The surface covered by this nanobody on its target, an HTH hxlR-type domain-containing protein from Bacillota, had two parts. Helices presented a largely polar, charged face, and beside them a pair of strands with a connecting loop offered valine and isoleucine side chains next to an arginine.

Target sequence: MNKSLICPRFEKAINIMSQRWTGLIIYQLLSGPQRFCSIETSIGISGRLLSERLKSLENEGIVKREVFSETPVRIEYSLTEKGRSLEPFMKALEKWSQAWLEPESLPEK

Starting nanobody sequence: QVQLVESGGGLVQPGGSLRLSCVASGFTFSDYLAEYVGWFRQAPGKEREGLSLIDPKRGDVTSYSDSVKGRFTISRDNAKNTVYLQMNSLKPEDTAVYYCVAVIAGGGEDTNYWGQGTQVTVSS

Predicted complex (target, then binder):
Amino acid sequence: MNKSLICPRFEKAINIMSQRWTGLIIYQLLSGPQRFCSIETSIGISGRLLSERLKSLENEGIVKREVFSETPVRIEYSLTEKGRSLEPFMKALEKWSQAWLEPESLPEK
Amino acid sequence: QVQLVESGGGLVQPGGSLRLSCVASGFTFSDYLAEYVGWFRQAPGKEREGLSLIDPKRGDVTSYSDSVKGRFTISRDNAKNTVYLQMNSLKPEDTAVYYCVAVIAGGGEDTNYWGQGTQVTVSS
């Protein structure tokens, strides 16, 4: 097609946000800087996927990784200014989901 | 059984150069959980000092310690599973045991693996 109905910038944003786990990682980091294992445990993502997603989000300038050269070395992940600017979108999505989507099945005992 | 083995240390005169190598086994630098590899040193009577770390997959290098900035350069060769420290314009203050470290994500808080160290002595 010669003319796209979708703005290229918006299409890129949709592609970023549609990667599995990306939205949950951003949402988790809205609470502040976190270590890898804290994110992994909180959202239930595998270490392999988390590593891949964090590196992708760093390349997009959404997440930053800070290294503290202590003994032991400590690494923290946080949102950049660009990443934190997604907070209104994430909160609107959360409100929309609460209004329109059914909750997951309750855990059995 | 992650192991890190440093080599290349020794005695050198002030103004000289050395290149340290650290060969890793038990994981590969292309492993998705290998976050950083790099170098620390410990001079007699001092705390360990972080020099620089490199993300082996992306090649990103952390800021160098101010004490070595402009004189030391970290690099890696993923095919050899090796991280290097090129040390130029060496000073007596650089006398220390140099340690290789690997930071591997997952499994717990900040999993670090350390080599046994290699001695560098800078003296006339």
């Amino acid at each position: 097609m010669n003319k796209s109905l979708i703005c290229p910038r918006f299409e890129k944003a949709i592609n970023i946000m549609s990667q599995r786990w990306t939205g949950l990682i951003i949402y988790q980091l809205l609470s502040g800087p976190q270590r890898f294992c804290s994110i992994e445990t909180s959202i239930g993502i595998s270490g392999r996927l988390l590593s891949e997603r964090l590196k992708s989000l760093e390349n997009e300038g959404i997440v930053k990784r800070e290294v503290f050269s202590e003994t032991p070395v400590r690494i923290e992940y946080s949102l950049t200014e660009k990443g934190r600017s997604l907070e209104p979108f994430m909160k609107a999505l959360e409100k929309w989901s609460q209004a329109w989507l059914e909750p997951e099945s309750l855990p059995e005992k | 059984q992650v192991q890190l083995v440093e080599s290349g240390g020794g005695l050198v005169q002030p103004g000289g150069s050395l290149r340290l190598s650290c060969v890793a086994s038990g994981f590969t630098f292309s492993d998705y959980l290998a976050e950083y590899v790099g170098w620390f040193r410990q001079a007699p009577g001092k705390e360990r000092e972080g020099l620089s770390l490199i993300d082996p997959k992306r090649g990103d290098v952390t800021s160098y310690s101010d004490s070595v900035k402009g004189r030391f350069t970290i690099s890696r060769d993923n095919a050899k599973n090796t991280v290097y420290l090129q040390m130029n314009s060496l000073k007596p203050e650089d006398t220390a045991v140099y340690y290789c470290v690997a930071v591997i994500a997952g499994g717990g808080e900040d999993t670090n693996y350390w080599g046994q160290g290699t001695q560098v002595t800078v003296s006339s």

Every statement about binding here rests on a prediction of the interface, with structures and outcomes alike computed rather than measured. Residues are numbered sequentially along each chain, without an antibody numbering scheme.

In the starting model, the binder's CDR1 stretched from target R48 in a helix to target I75 in a strand. CDR2 lay near target E58, R65 and V67, CDR3 reached target F36, P72 and V73, and framework residue F40 rested on the loop between the strands. Each variant was made from the best design so far and compared with it.

N112G removed a CDR3 side chain that lay against target P72 and V73 and hydrogen-bonded to the V73 backbone. The variant ranked far worse, and the binder could no longer be placed reliably on the target. Glycine offers no side chain for packing or hydrogen bonding and also loosens the backbone, any of which could have contributed.

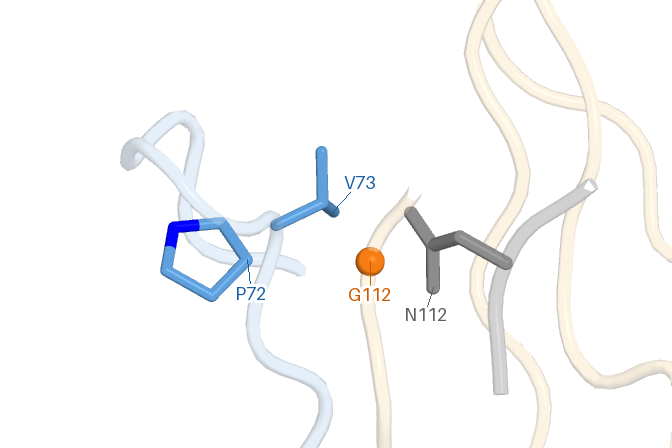
Binder N112G beside target P72 and V73, with the old side chain in gray, the new residue in orange and target residues in blue. Throughout, dashed lines are the polar contacts of just the one model drawn; the discussion ignores those that don't recur across predictions.

N112S put a small polar residue in place of the same asparagine, next to target P72 and V73. This too was expected to hurt greatly, and no dependable arrangement of the complex emerged. Serine can donate a hydrogen bond, but it is shorter than asparagine and may have been unable to reach the target backbone.

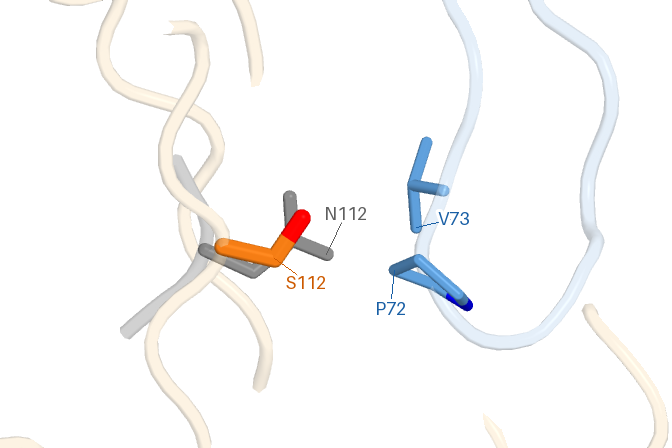
Binder N112S with target P72 and V73.

In CDR2, L53I exchanged a leucine resting on target V73 for its isomer. It ranked worse, with a model too uncertain to show new contacts. Isoleucine branches closer to the backbone than leucine, so the problem was plausibly one of shape, since hydrophobicity hardly changed.

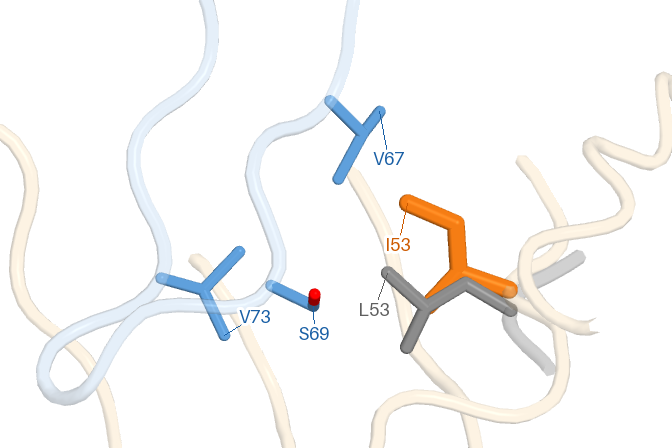
Binder L53I near target V67, S69 and V73.

G108V added a branched side chain to a CDR3 position that only grazed target C37. The ranking stayed about the same, and glycine was kept. Valine also just brushed C37, suggesting that there was room for it but little for it to grip.

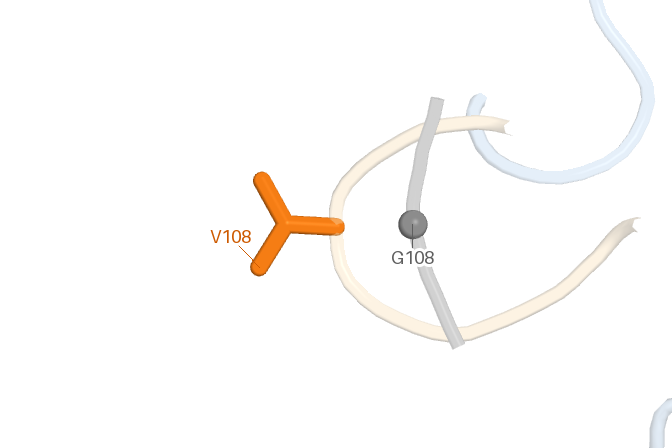
Binder G108V, with no target residue near enough to be drawn.

E35A shortened a CDR1 glutamate that lay against target I75 and hydrogen-bonded to target Y77. The substitution was expected to hurt. Alanine scarcely reached target R65 and I75, and the backbone hydrogen bond from binder Y32 to target S51 disappeared, although binder V101 gained contact with target V73. Glutamate probably suited this site because its carbon stem could pack while its tip accepted a hydrogen bond.

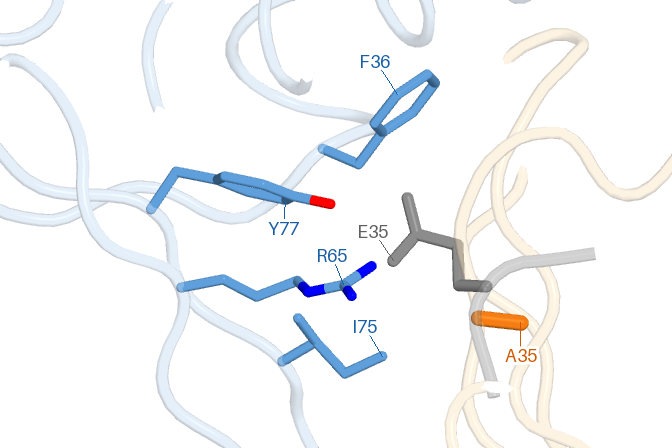
Binder E35A among target F36, R65, I75 and Y77.

Next along CDR1, Y36D replaced a tyrosine that hydrogen-bonded to target R65 and spread across R65, V67 and I75. The result ranked far worse and gave no trustworthy pose. An acid might look attractive beside an arginine, but it would also sit near nonpolar valine and isoleucine, where shedding water from a charge was likely costly.

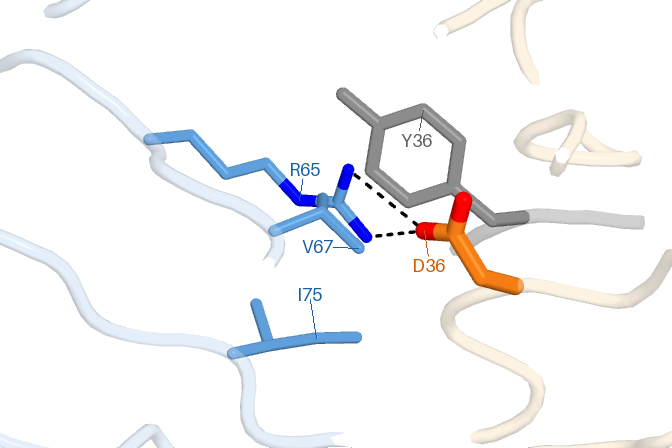
Binder Y36D facing target R65, V67 and I75.

E109W placed a large aromatic ring in CDR3, where glutamate had made only glancing contact with target C37. It ranked worse. Tryptophan merely skimmed target C37 and E40, apparently finding no pocket, though these sparse contacts did not explain the decline.

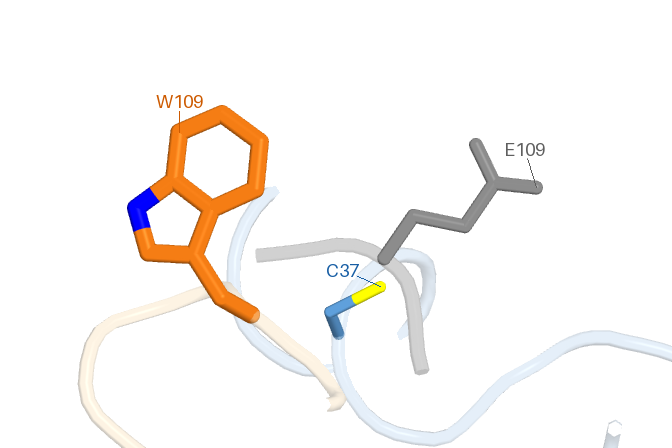
Binder E109W near target C37, with the old binder laid onto the new pose.

D55Y swapped out the CDR2 aspartate that formed a salt bridge with target R65. This was expected to hurt badly, and the binder's position became uncertain. Tyrosine removed the negative charge facing the arginine and added considerable bulk, and either change could have been responsible.

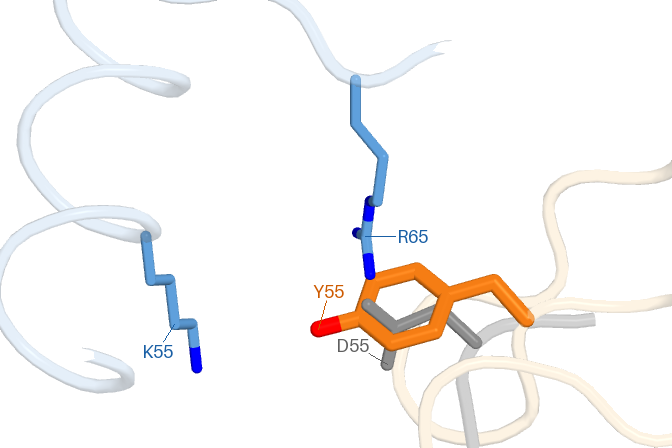
Binder D55Y with target K55 and R65.

With D110W, a CDR3 aspartate at the fringe of target R35 and I75 became tryptophan. The variant ranked worse, so the starting design remained the best design so far. The ring made no lasting contact with the target, and it may simply have left nonpolar surface exposed where a charged residue had been comfortable.

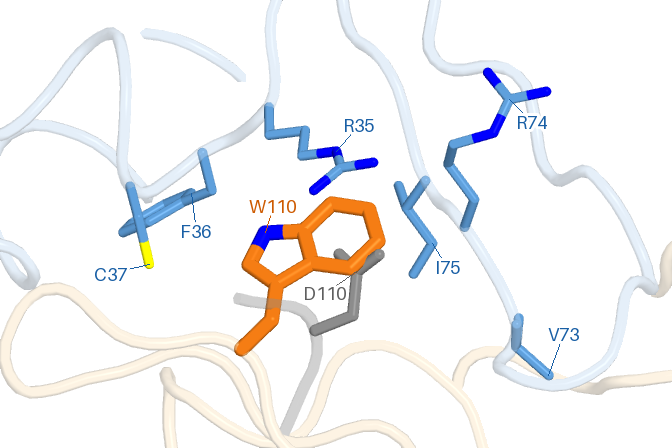
Binder D110W with target R35, F36, C37, V73, R74 and I75.

A105S added a hydroxyl to the CDR3 alanine that sat against target F36. It ranked better and was carried forward. Serine kept the F36 contact, while binder E35 gained a salt bridge to target R65, the backbone of binder G107 hydrogen-bonded to target E40, and binder D110 settled against target C37. The backbone hydrogen bond from binder Y32 to target S51 was lost. The slightly larger side chain may have reseated CDR3, which would explain why the gains appeared at other residues.

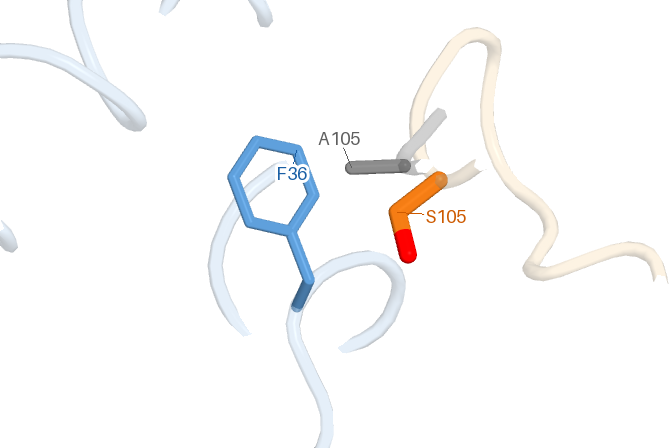
Binder A105S against target F36.

On that background, Y32I replaced a CDR1 tyrosine that leaned on target R48 and S51. The substitution was expected to help, making A105S+Y32I the best design so far. Isoleucine lay along target S51, E52 and K55, and its backbone restored the hydrogen bond to S51. Target R48 now formed a salt bridge with binder D31 and touched binder L33. The more compact side chain probably let CDR1 fit the helix closely enough for its neighbors to engage.

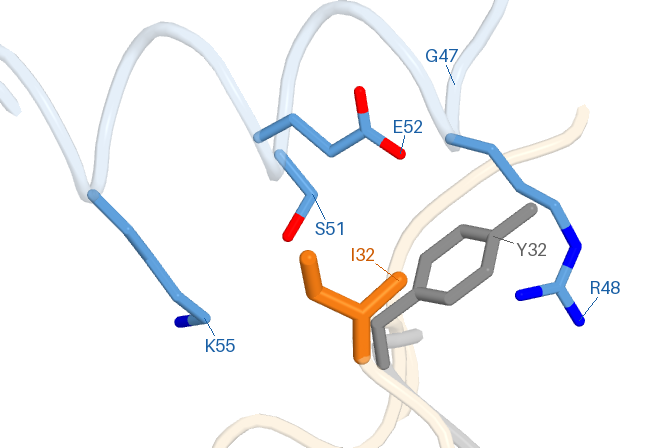
Binder Y32I alongside target G47, R48, S51, E52 and K55.

N112I substituted a nonpolar residue of similar size for the asparagine that contacted target P72 and V73 and bonded to the V73 backbone. It ranked far worse. Isoleucine preserved the packing but could not make the hydrogen bond, and the salt bridge between binder E35 and target R65 also vanished. Taken with the glycine and serine variants, this suggested that the site needed both the reach and the hydrogen bonding of asparagine.

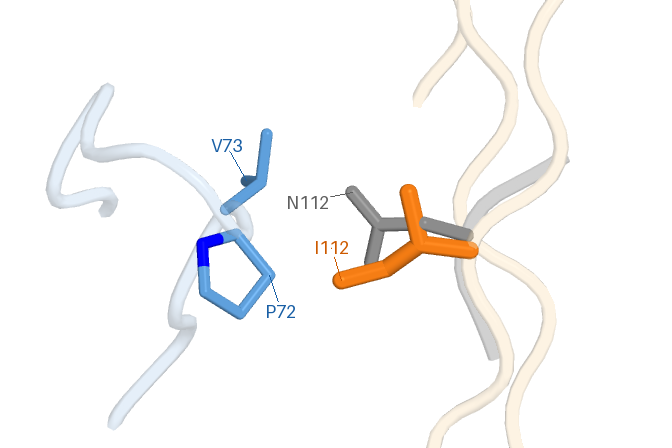
Binder N112I next to target P72 and V73.

T62D introduced a charge at a CDR2 threonine that touched target V67. Little changed in the ranking, and threonine stayed. Aspartate maintained the contact, and binder L53 also came to rest on V67. The position seemed not to depend on the particular chemistry of threonine.

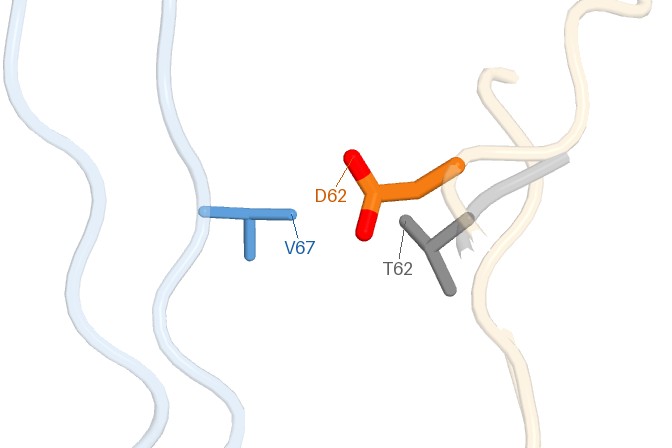
Binder T62D beside target V67.

D60N neutralized a CDR2 aspartate that lay just within reach of target R65. It was expected neither to help nor to hurt, and was not kept. Asparagine was just as marginal a partner for R65, so the charge had probably contributed little. An acid near an arginine does not necessarily form a useful salt bridge.

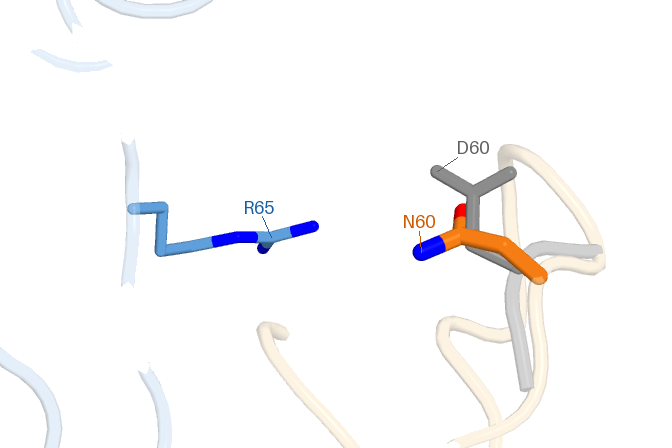
Binder D60N near target R65.

R58W replaced a CDR2 arginine with mixed surroundings. It formed a salt bridge with target E58, hydrogen-bonded to target N59 and the backbone of target K55, and lay against K55, but it was also close to the positive charges of target K55 and R65. The variant ranked worse. Tryptophan retained only the packing against K55. Binder D60 gained salt bridges to target K55 and R65, and binder I32 traded contact with K55 for target R48. Meanwhile binder L33 left R48, and binder D110 lost a hydrogen bond to the backbone of target C37. The arginine's polar network was apparently worth more than relief from any repulsion.

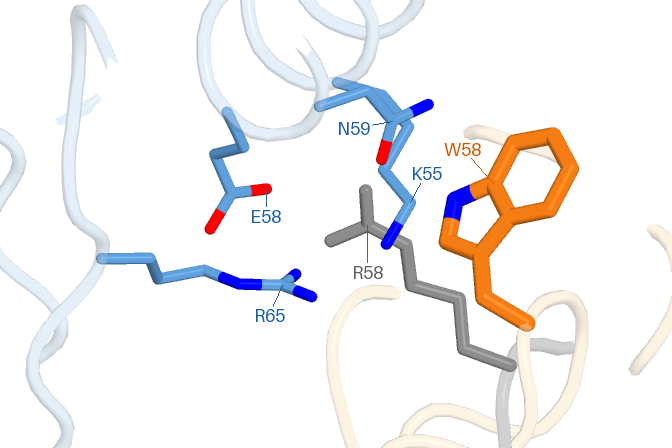
Binder R58W among target K55, E58, N59 and R65.

Y36A cut back the CDR1 tyrosine that covered target R65, V67 and I75 and hydrogen-bonded to R65. It ranked about level with the best design so far, which kept its tyrosine. Alanine made only faint contact with R65 and I75, but binder I32 reached target R48, binder L33 met target F36, and the backbone of binder E35 bonded to R65. These adjustments may have compensated for the ring. Although made on a different background, this variant suggested that Y36D had suffered more from introducing aspartate than from losing tyrosine.

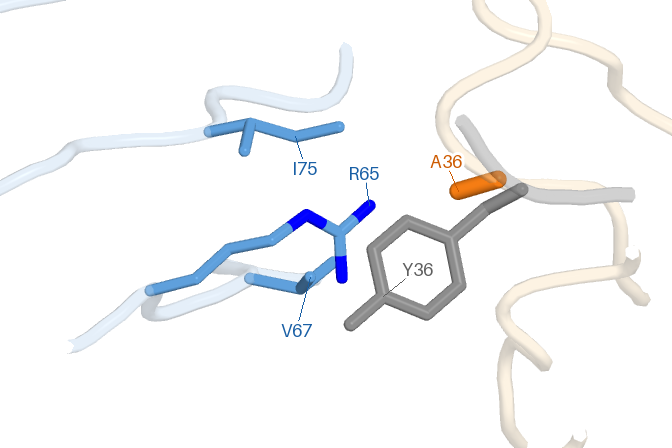
Binder Y36A facing target R65, V67 and I75.

S105V exchanged the CDR3 serine against target F36 for a branched, nonpolar residue. This ranked better, and valine joined I32 in the best design so far. It rested on the same phenylalanine, and contacts elsewhere were unchanged. Valine likely covered the aromatic ring more fully. The order of alanine, serine and valine was more consistent with a benefit from filling space than with a need for the hydroxyl.

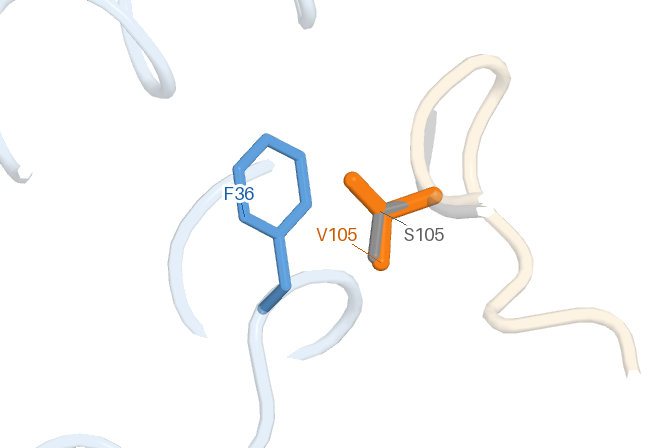
Binder S105V against target F36.

E109R reversed the charge of the CDR3 glutamate that brushed target C37 and E40. The ranking was essentially unmoved, and glutamate was retained. Arginine made the same light contacts. Given the earlier result with tryptophan, the position appeared to accept flexible, charged residues of either sign more readily than a bulky ring.

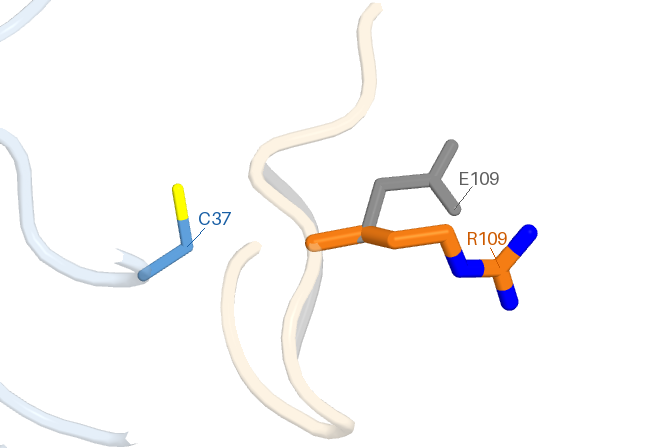
Binder E109R near target C37.

G106A added a methyl group to a CDR3 glycine that lightly touched target F36, E40 and G47. It was expected to hurt severely. Alanine held no stable contact, the backbones of binder G107 and G108 lost their hydrogen bonds to target E40, and binder I32 lost its bond to target S51. A new salt bridge from binder D55 to target K55 and contact between binder E109 and target C37 did not make up for this. Glycine probably allowed a turn or a close approach that alanine could not.

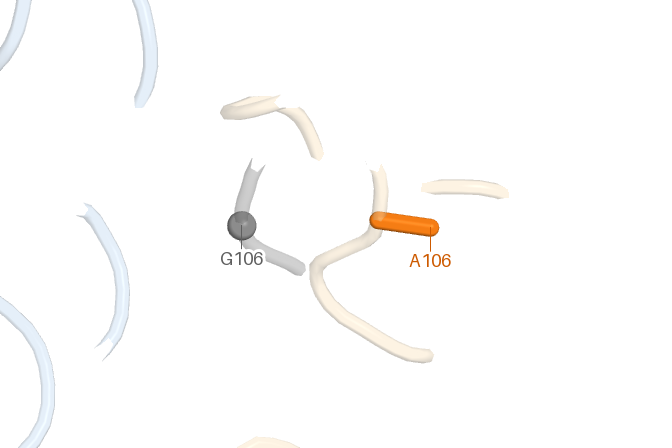
Binder G106A, with the old binder laid onto the new pose and no target residue near enough to be drawn.

The best design overall was Y32I+A105V, with position 105 having passed through serine, and it ranked far better than the start.

Final nanobody sequence: QVQLVESGGGLVQPGGSLRLSCVASGFTFSDILAEYVGWFRQAPGKEREGLSLIDPKRGDVTSYSDSVKGRFTISRDNAKNTVYLQMNSLKPEDTAVYYCVAVIVGGGEDTNYWGQGTQVTVSS

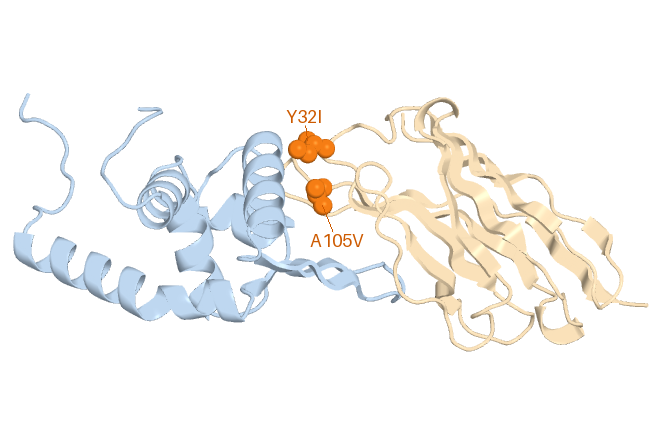
The whole final complex, with the target in pale blue, the binder in pale orange and the side chains of Y32I+A105V as orange spheres.

Against this target, the predictions favored compact nonpolar side chains set within a well-placed polar network. On the helical face, that meant isoleucine at binder position 32 along target S51, E52 and K55, and valine at binder position 105 on target F36. Arginine at binder position 58 suited target E58 and N59, while glycine at binder position 106 appeared to let the adjoining backbone bond to target E40.

On the strands and their loop, the predictions favored asparagine at binder position 112, bonded to the backbone of target V73, over every replacement tried. They also favored acids at binder positions 35 and 55 around target R65, with the glutamate at 35 reaching target K55 and Y77 as well. Leucine was preferred to isoleucine at binder position 53. Binder F40 and V103 supplied further packing around target V73, although neither was varied.

Binder positions 60, 62 and 108 tolerated the substitutions tried, position 36 accepted alanine, and position 109 accepted either charge. The changes to avoid for predicted binding were aspartate at binder position 36, even a small side chain at 106, loss of the asparagine at 112, and large aromatic rings in place of the charged residues at 55, 58, 109 and 110.